# Reshaping a nanobody against a cyclic di-GMP-binding protein

The target is a cyclic diguanosine monophosphate-binding protein from Rhodanobacteraceae, or possibly one domain of it. Its binding site for the nanobody combines a strand edge, a hydrophobic helix face and several arginines.

Target sequence: MEASRPSGERRRFQRIALQGAVKLYARDGSWPADLIDLSLRGVLVSHPAGCDQPPGTRFRMDLRIFENLPVSMGVSLMRSDATQLAFAWDRIDLDSFARLKRLLELNVEQPELLHRELTELGR

Starting nanobody: QVQLVESGGGLVQAGGSLRLSCAASERGFIPIRTGWFRQAPGKEREFVAAINVMEGSTDYADSVKGRFTISRDNNKNTISLQMNSLKPEDTAVYYCAAAGGDVDPTRPENVQHWGQGTQVTVSS

Predicted complex (target, then binder):
Amino acid sequence: MEASRPSGERRRFQRIALQGAVKLYARDGSWPADLIDLSLRGVLVSHPAGCDQPPGTRFRMDLRIFENLPVSMGVSLMRSDATQLAFAWDRIDLDSFARLKRLLELNVEQPELLHRELTELGR
Amino acid sequence: QVQLVESGGGLVQAGGSLRLSCAASERGFIPIRTGWFRQAPGKEREFVAAINVMEGSTDYADSVKGRFTISRDNNKNTISLQMNSLKPEDTAVYYCAAAGGDVDPTRPENVQHWGQGTQVTVSS
Repeated sequence: MEASRPSGERRRFQRIALQGAVKLYARDGSWPADLIDLSLRGVLVSHPAGCDQPPGTRFRMDLRIFENLPVSMGVSLMRSDATQLAFAWDRIDLDSFARLKRLLELNVEQPELLHRELTELGR
Repeated sequence: QVQLVESGGGLVQAGGSLRLSCAASERGFIPIRTGWFRQAPGKEREFVAAINVMEGSTDYADSVKGRFTISRDNNKNTISLQMNSLKPEDTAVYYCAAAGGDVDPTRPENVQHWGQGTQVTVSS
């Protein structure tokens, strides 16, 4: 039996639960948040106090994973509830793109090496 | 805001090839969902091809499948459309387009940023 079906789709939606600090910027304010998880499709963060933006709002997100790995991106708010905000990726800088892709690939292929790679990339 | 600039349009004989390129004006950022639409005179803008650069997936209109290839040039931060086996009905202004969020990129109403367009003319 082919046990790897459909692994490609699972990799696209696979999420990583990692520690990270987030700063969200919108036209009228900025808010700190905590990373909950991320994937190739988007990112889930804690719902910061005072952030009452409607779905569709565009943010710039600065993320620092394990305080070492910086990622900067443009995101759109897809859903919100009392505890969480869910974002989709809109655009990403080239350095952040390489870091995020490597991190997501490592999580699928060699998760035991994830912390070491995060330290090296964040340098 | 992202600004998109197309290049590579021109006049070509039927059966020929052209390569269109789209560059973002914003330094160091790439749109995750980008694509190409085209508009012939007197017609509505129609979807041609799209790529999700994070996932690597592509979509094509049926009228161009097998003839056109959308790709990302990692070295130049550009999105390209290789157009082979061109036909007179491919004559149009071609627009680079970027969409955000989790939307269907094949719908022009979901496009957040349009390029200014580049003319492609295919003579018989």

Residues are numbered sequentially along each chain, not by an antibody scheme. Every structure and every effect on binding here is a computational judgment of a modelled interface, not a measurement.

At the start, the binder's CDR1 loop forms backbone hydrogen bonds with target D90, I92 and L94. In CDR2, M54 rests among target L40, W89, F97, L100 and K101, while E55 pairs with target R12. In CDR3, D102 pairs with target R41.

## CDR3 and the edge of CDR2

The first candidate swaps Q to D at position 112 in CDR3. Its predicted affinity probably sinks below that of the starting design. Q112 only grazes target R58, and with aspartate the binder has no reliable placement. An acid near an arginine looks attractive, so the contacts do not explain the loss.

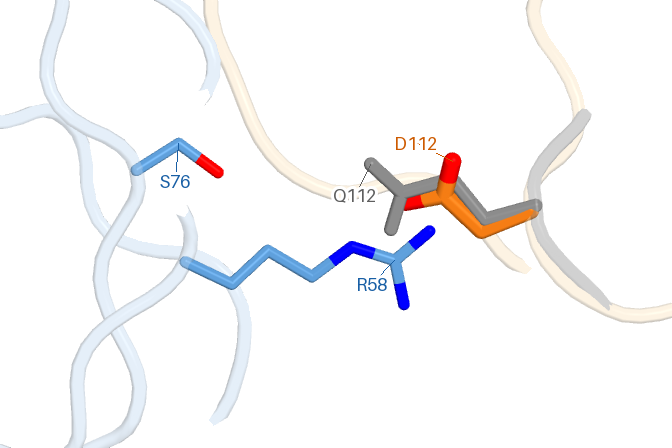
Q to D at position 112, overlaid on the earlier pose near target R58 and S76, with the old side chain gray, the new one orange and target residues blue. Here and below, any dashes link polar atoms that lie close in one sampled model; some don't hold up in repeat predictions, and the text doesn't count them.

The next candidate, D to G at position 102 in CDR3, is expected to show weaker binding than the starting design. Glycine removes the carboxylate that forms a salt bridge with target R41, and the pose becomes uncertain. The lost charge pair and a floppier loop are both plausible causes.

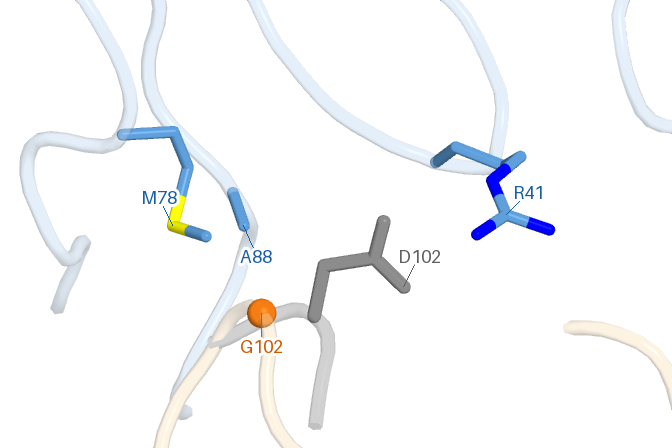
D to G at position 102, overlaid on the earlier pose beside target R41, M78 and A88.

After G to S at position 56 in CDR2, computed affinity stands below that of the starting design, which stays in place. G56 has no lasting contact with the target, and the variant finds no dependable pose. Perhaps the loop needs a backbone shape that glycine adopts more easily.

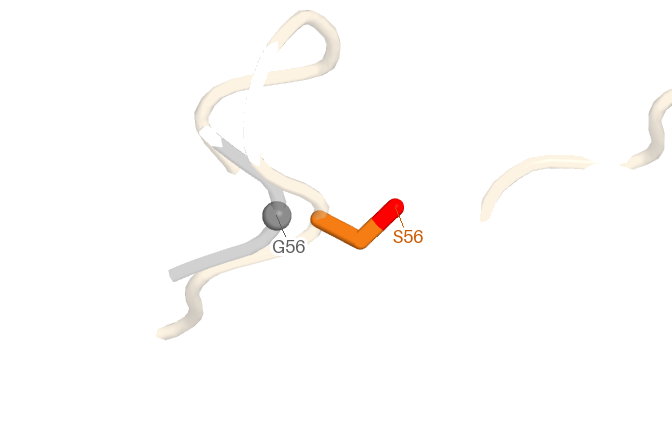
G to S at position 56, overlaid on the earlier pose, with no target residue close enough to draw.

## The target's strand edge and neighboring helix

Swapping P to Y at position 31 in CDR1 is predicted to leave the binder holding the target more tightly. Proline only brushes target D90 and R91, whereas tyrosine lies against R91. An aromatic ring suits arginine's long, flat-ended side chain, which may explain the gain.

Elsewhere, binder V53, G101 and Q112 gain hydrogen bonds to target K101, W89 and R58, respectively, while binder I30, I32 and M54 give up some packing. Y31 is carried forward.

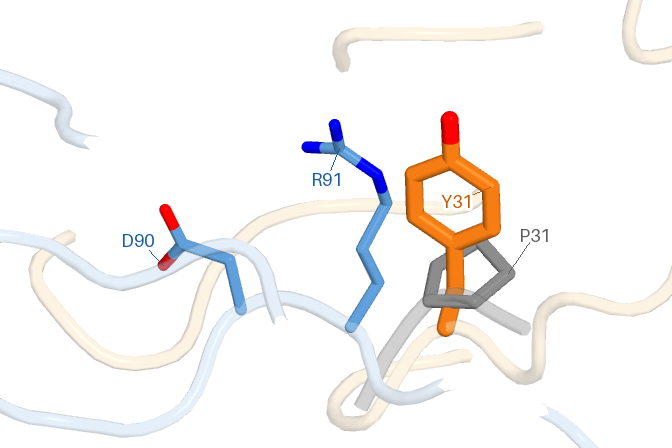
P to Y at position 31, beside target D90 and R91.

With F to Y at position 29 in CDR1, modelled affinity probably stays level with the best design so far. Both rings rest on target R91, I92 and D93. Tyrosine adds a hydrogen bond to target S72, but the one from binder Q112 to target R58 disappears. An added polar contact need not pay, since its partners must also shed water. F29 stays.

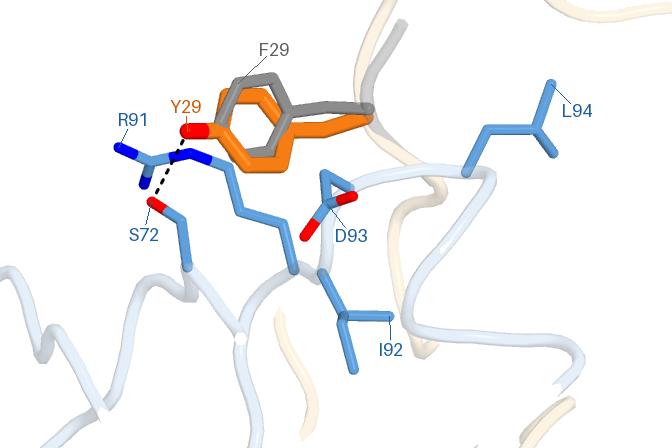
F to Y at position 29, among target S72, R91, I92, D93 and L94.

A candidate combining Y to N at position 31 with Q to L at position 112 is expected to bind far more weakly than the best design so far. It removes both the ring against target R91 and the amide that bonds to target R58, and no clear pose emerges. Either swap, or both, could be responsible.

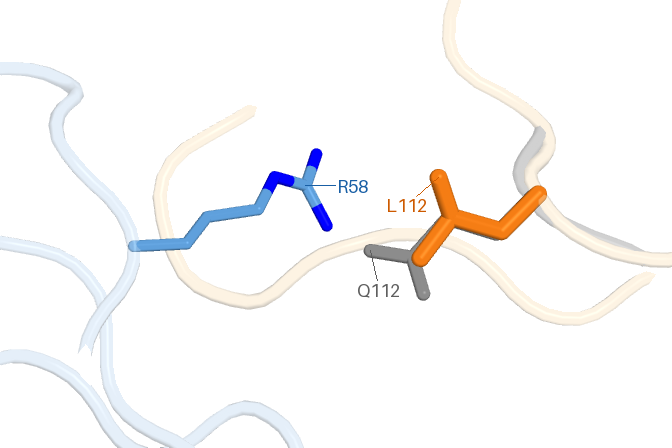
Q to L at position 112, overlaid on the earlier pose next to target R58.

After V to W at position 53 in CDR2, predicted affinity stands far below that of the best design so far. V53 sits against target F97, with a backbone hydrogen bond to target K101. The variant cannot be placed with confidence, possibly because tryptophan is too bulky this close to the helix.

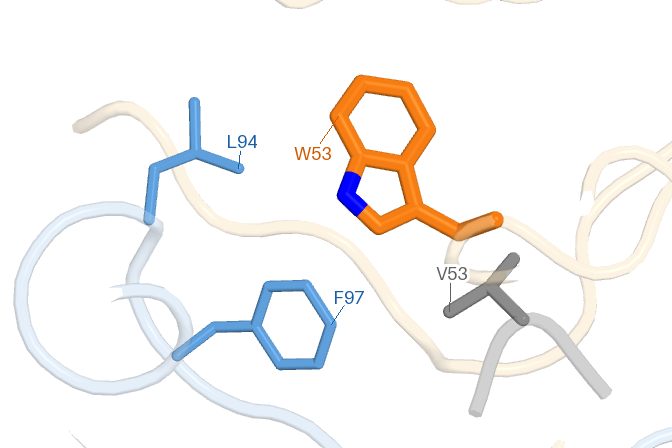
V to W at position 53, with target L94 and F97.

Together, G to R at position 28 and Y to R at position 31, both in CDR1, probably leave the modelled binder holding on far less tightly. Beforehand, G28 bonds backbone to backbone with target L94, and Y31 leans on target R91. Afterward, the pose is unresolved. Arginine at position 31 might repel target R91, but the pair does not isolate that effect.

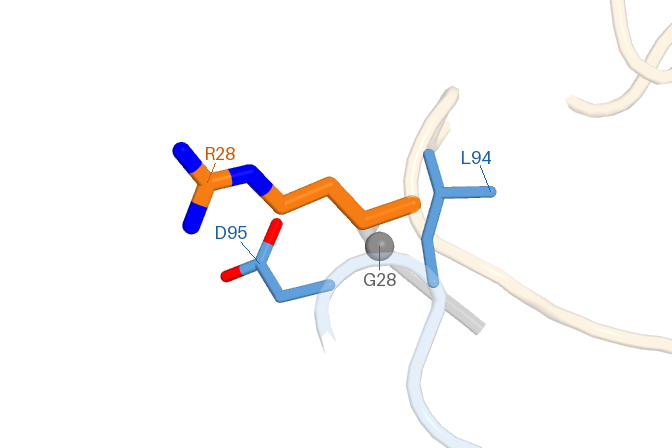
G to R at position 28, overlaid on the earlier pose near target L94 and D95.

## CDR1 and CDR3 along the target's strands

Another candidate pairs G to R at position 28 with A to L at position 99 in CDR3. Its predicted affinity probably rises far above the best design so far, and both swaps are carried forward. R28 keeps the backbone bond to target L94. A99 barely reaches target D90, and L99 makes no persistent contact. Binder I32 gains packing against target I92 and F97, while binder G101 and Q112 lose their bonds to target W89 and R58.

These contacts do not readily explain so large a gain, and neither swap can take the credit alone. The result does show that R28 can be accommodated, casting more suspicion on R31 in the previous candidate.

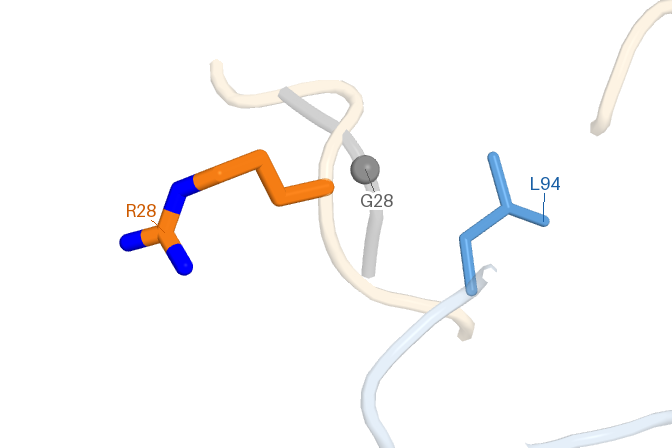
G to R at position 28, beside target L94.

The candidate with G to E at position 100 in CDR3 is expected to show stronger binding than the best design so far. Glycine only skims target S76 and D90. Glutamate forms a salt bridge with target R58 and lies against target D90, despite their like charges. Binder R33 gains a hydrogen bond to the backbone of target W89, and binder Q112 regains its bond to target R58. The new pairings seem to outweigh the repulsion, and E100 is kept.

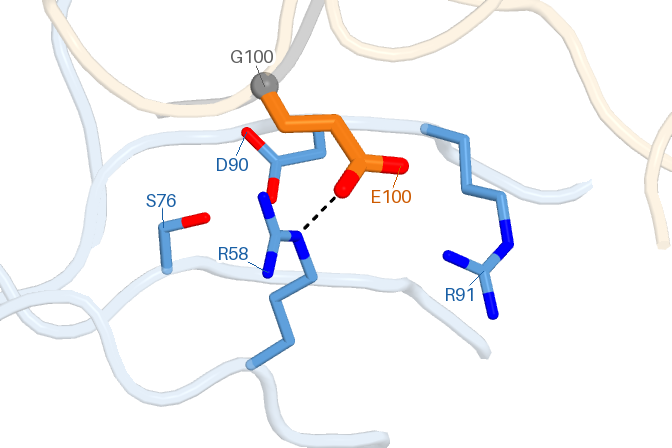
G to E at position 100, among target R58, S76, D90 and R91.

After R to F at position 28 together with Q to L at position 112, computed affinity stands far below that of the best design so far. No trustworthy pose remains. Phenylalanine could in principle keep the backbone bond to target L94, but leucine cannot replace glutamine's side-chain bond to target R58. Both candidates containing L112 fare badly, which is suggestive, although it is never tried alone.

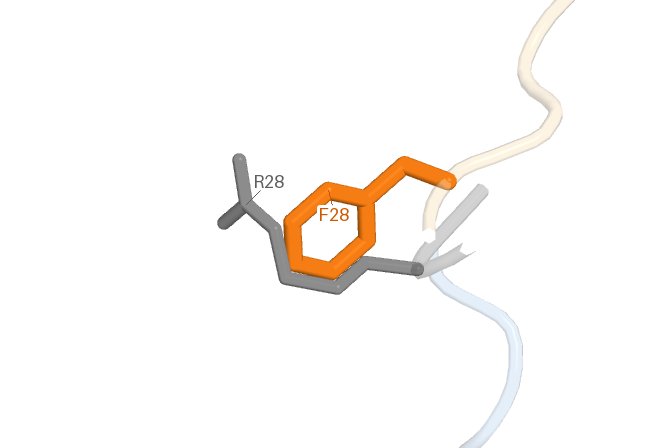
R to F at position 28, overlaid on the earlier pose, with no target residue near enough to show.

## Side chains of CDR1 and CDR2

Swapping R to Y at position 27 in CDR1 is predicted to leave the binder attached far less tightly. R27 hardly touches target L94, and the variant has no settled pose. The contacts offer no explanation for a drop this large.

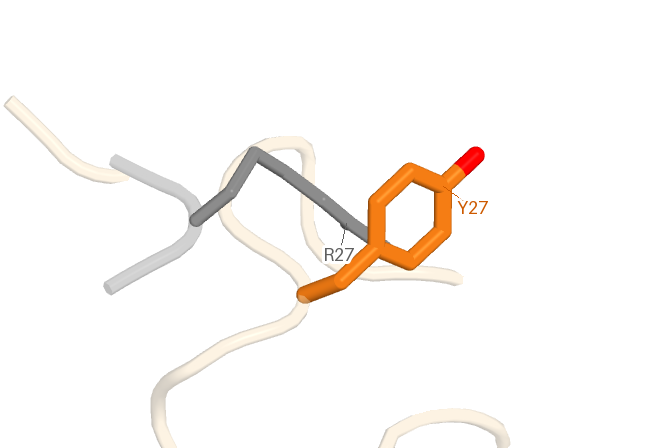
R to Y at position 27, with no target residue within drawing range.

With F to K at position 29 and E to Y at position 55, modelled affinity probably sinks far below the best design so far. F29 covers target S72, R91, I92 and D93. E55 forms a salt bridge with target R12, touches target L40 and has a backbone hydrogen bond to target R11. The candidate gives up a ring at one site and an acid at the other, and its pose is uncertain. The two costs cannot be separated.

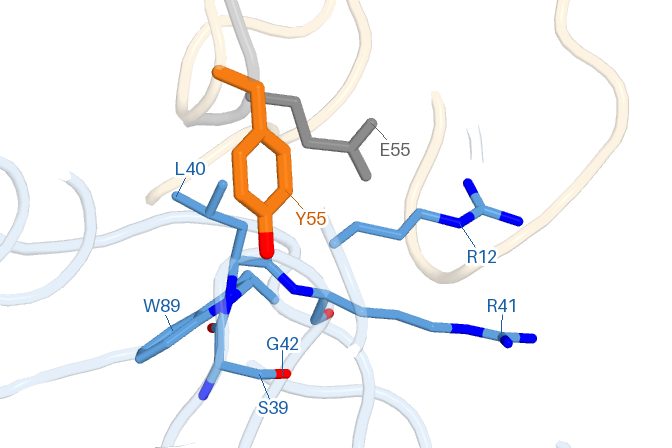
E to Y at position 55, overlaid on the earlier pose near target R12, L40, R41 and W89.

The candidate with F to L at position 29 is expected to show weaker binding than the best design so far. Leucine keeps the contact with target R91 but loses target S72, I92 and D93, and binder I32 also leaves target I92. Binder R28 gains packing on target L94 and a salt bridge with target D95, while binder E100 pairs with target R91, apparently without making up the loss. Since tyrosine holds level here, a broad aromatic face seems to matter.

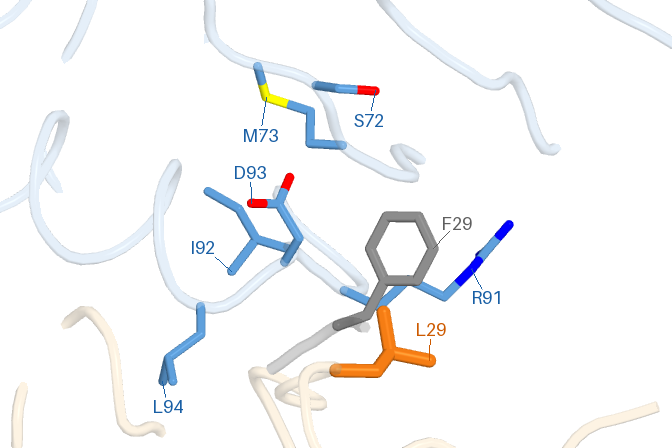
F to L at position 29, among target S72, M73, R91, I92, D93 and L94.

After V to E at position 53, predicted affinity stands far below that of the best design so far. A charged group replaces the hydrophobic contact with target F97, and no convincing pose results, even with target K101 nearby. Alongside tryptophan, this suggests that the position needs something both small and nonpolar.

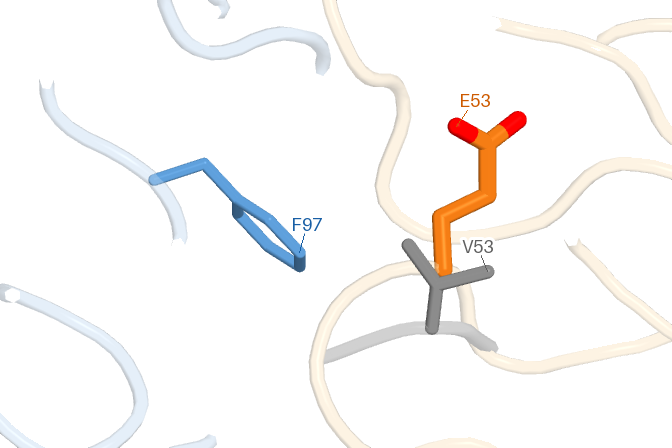
V to E at position 53, overlaid on the earlier pose beside target F97.

## The whole interface

The best design overall carries G to R at position 28, P to Y at position 31, A to L at position 99 and G to E at position 100. It is predicted to bind far better than the start, and its interface is modelled with confidence.

Final nanobody: QVQLVESGGGLVQAGGSLRLSCAASERRFIYIRTGWFRQAPGKEREFVAAINVMEGSTDYADSVKGRFTISRDNNKNTISLQMNSLKPEDTAVYYCAALEGDVDPTRPENVQHWGQGTQVTVSS

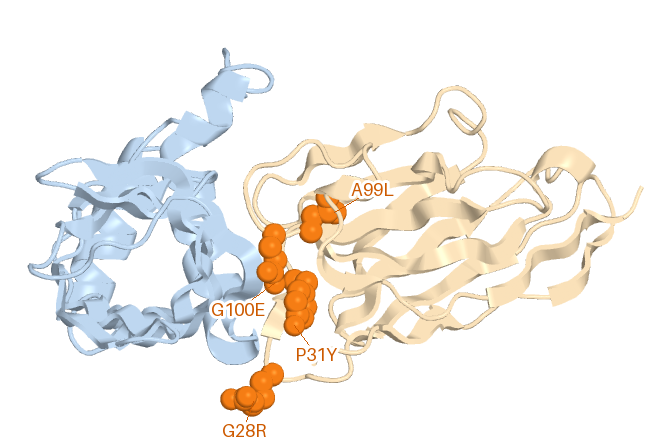
The final complex, with the target pale blue, the binder pale orange and side chains that differ from the start as orange spheres.

The predictions favor a CDR1 whose backbone pairs with target D90, I92 and L94, with I30 and I32 supplying hydrophobic packing. They prefer an aromatic ring at binder position 29 and tyrosine at 31, both against target R91. R28 and L99 are favored as a pair.

In CDR2, the favored design places compact V53 and flexible, nonpolar M54 against target F97. Around this core, binder acids meet target arginines: E55 with R12, E100 with R58, and D102 with R12 and R41. Binder Q112 offers target R58 a neutral hydrogen-bonding partner.

The predictions advise against bulk or negative charge at binder position 53, losing the ring at 29, removing the acid at 102 and placing aspartate at 112. They also favor keeping binder R27 and G56, even though neither makes much contact with the target.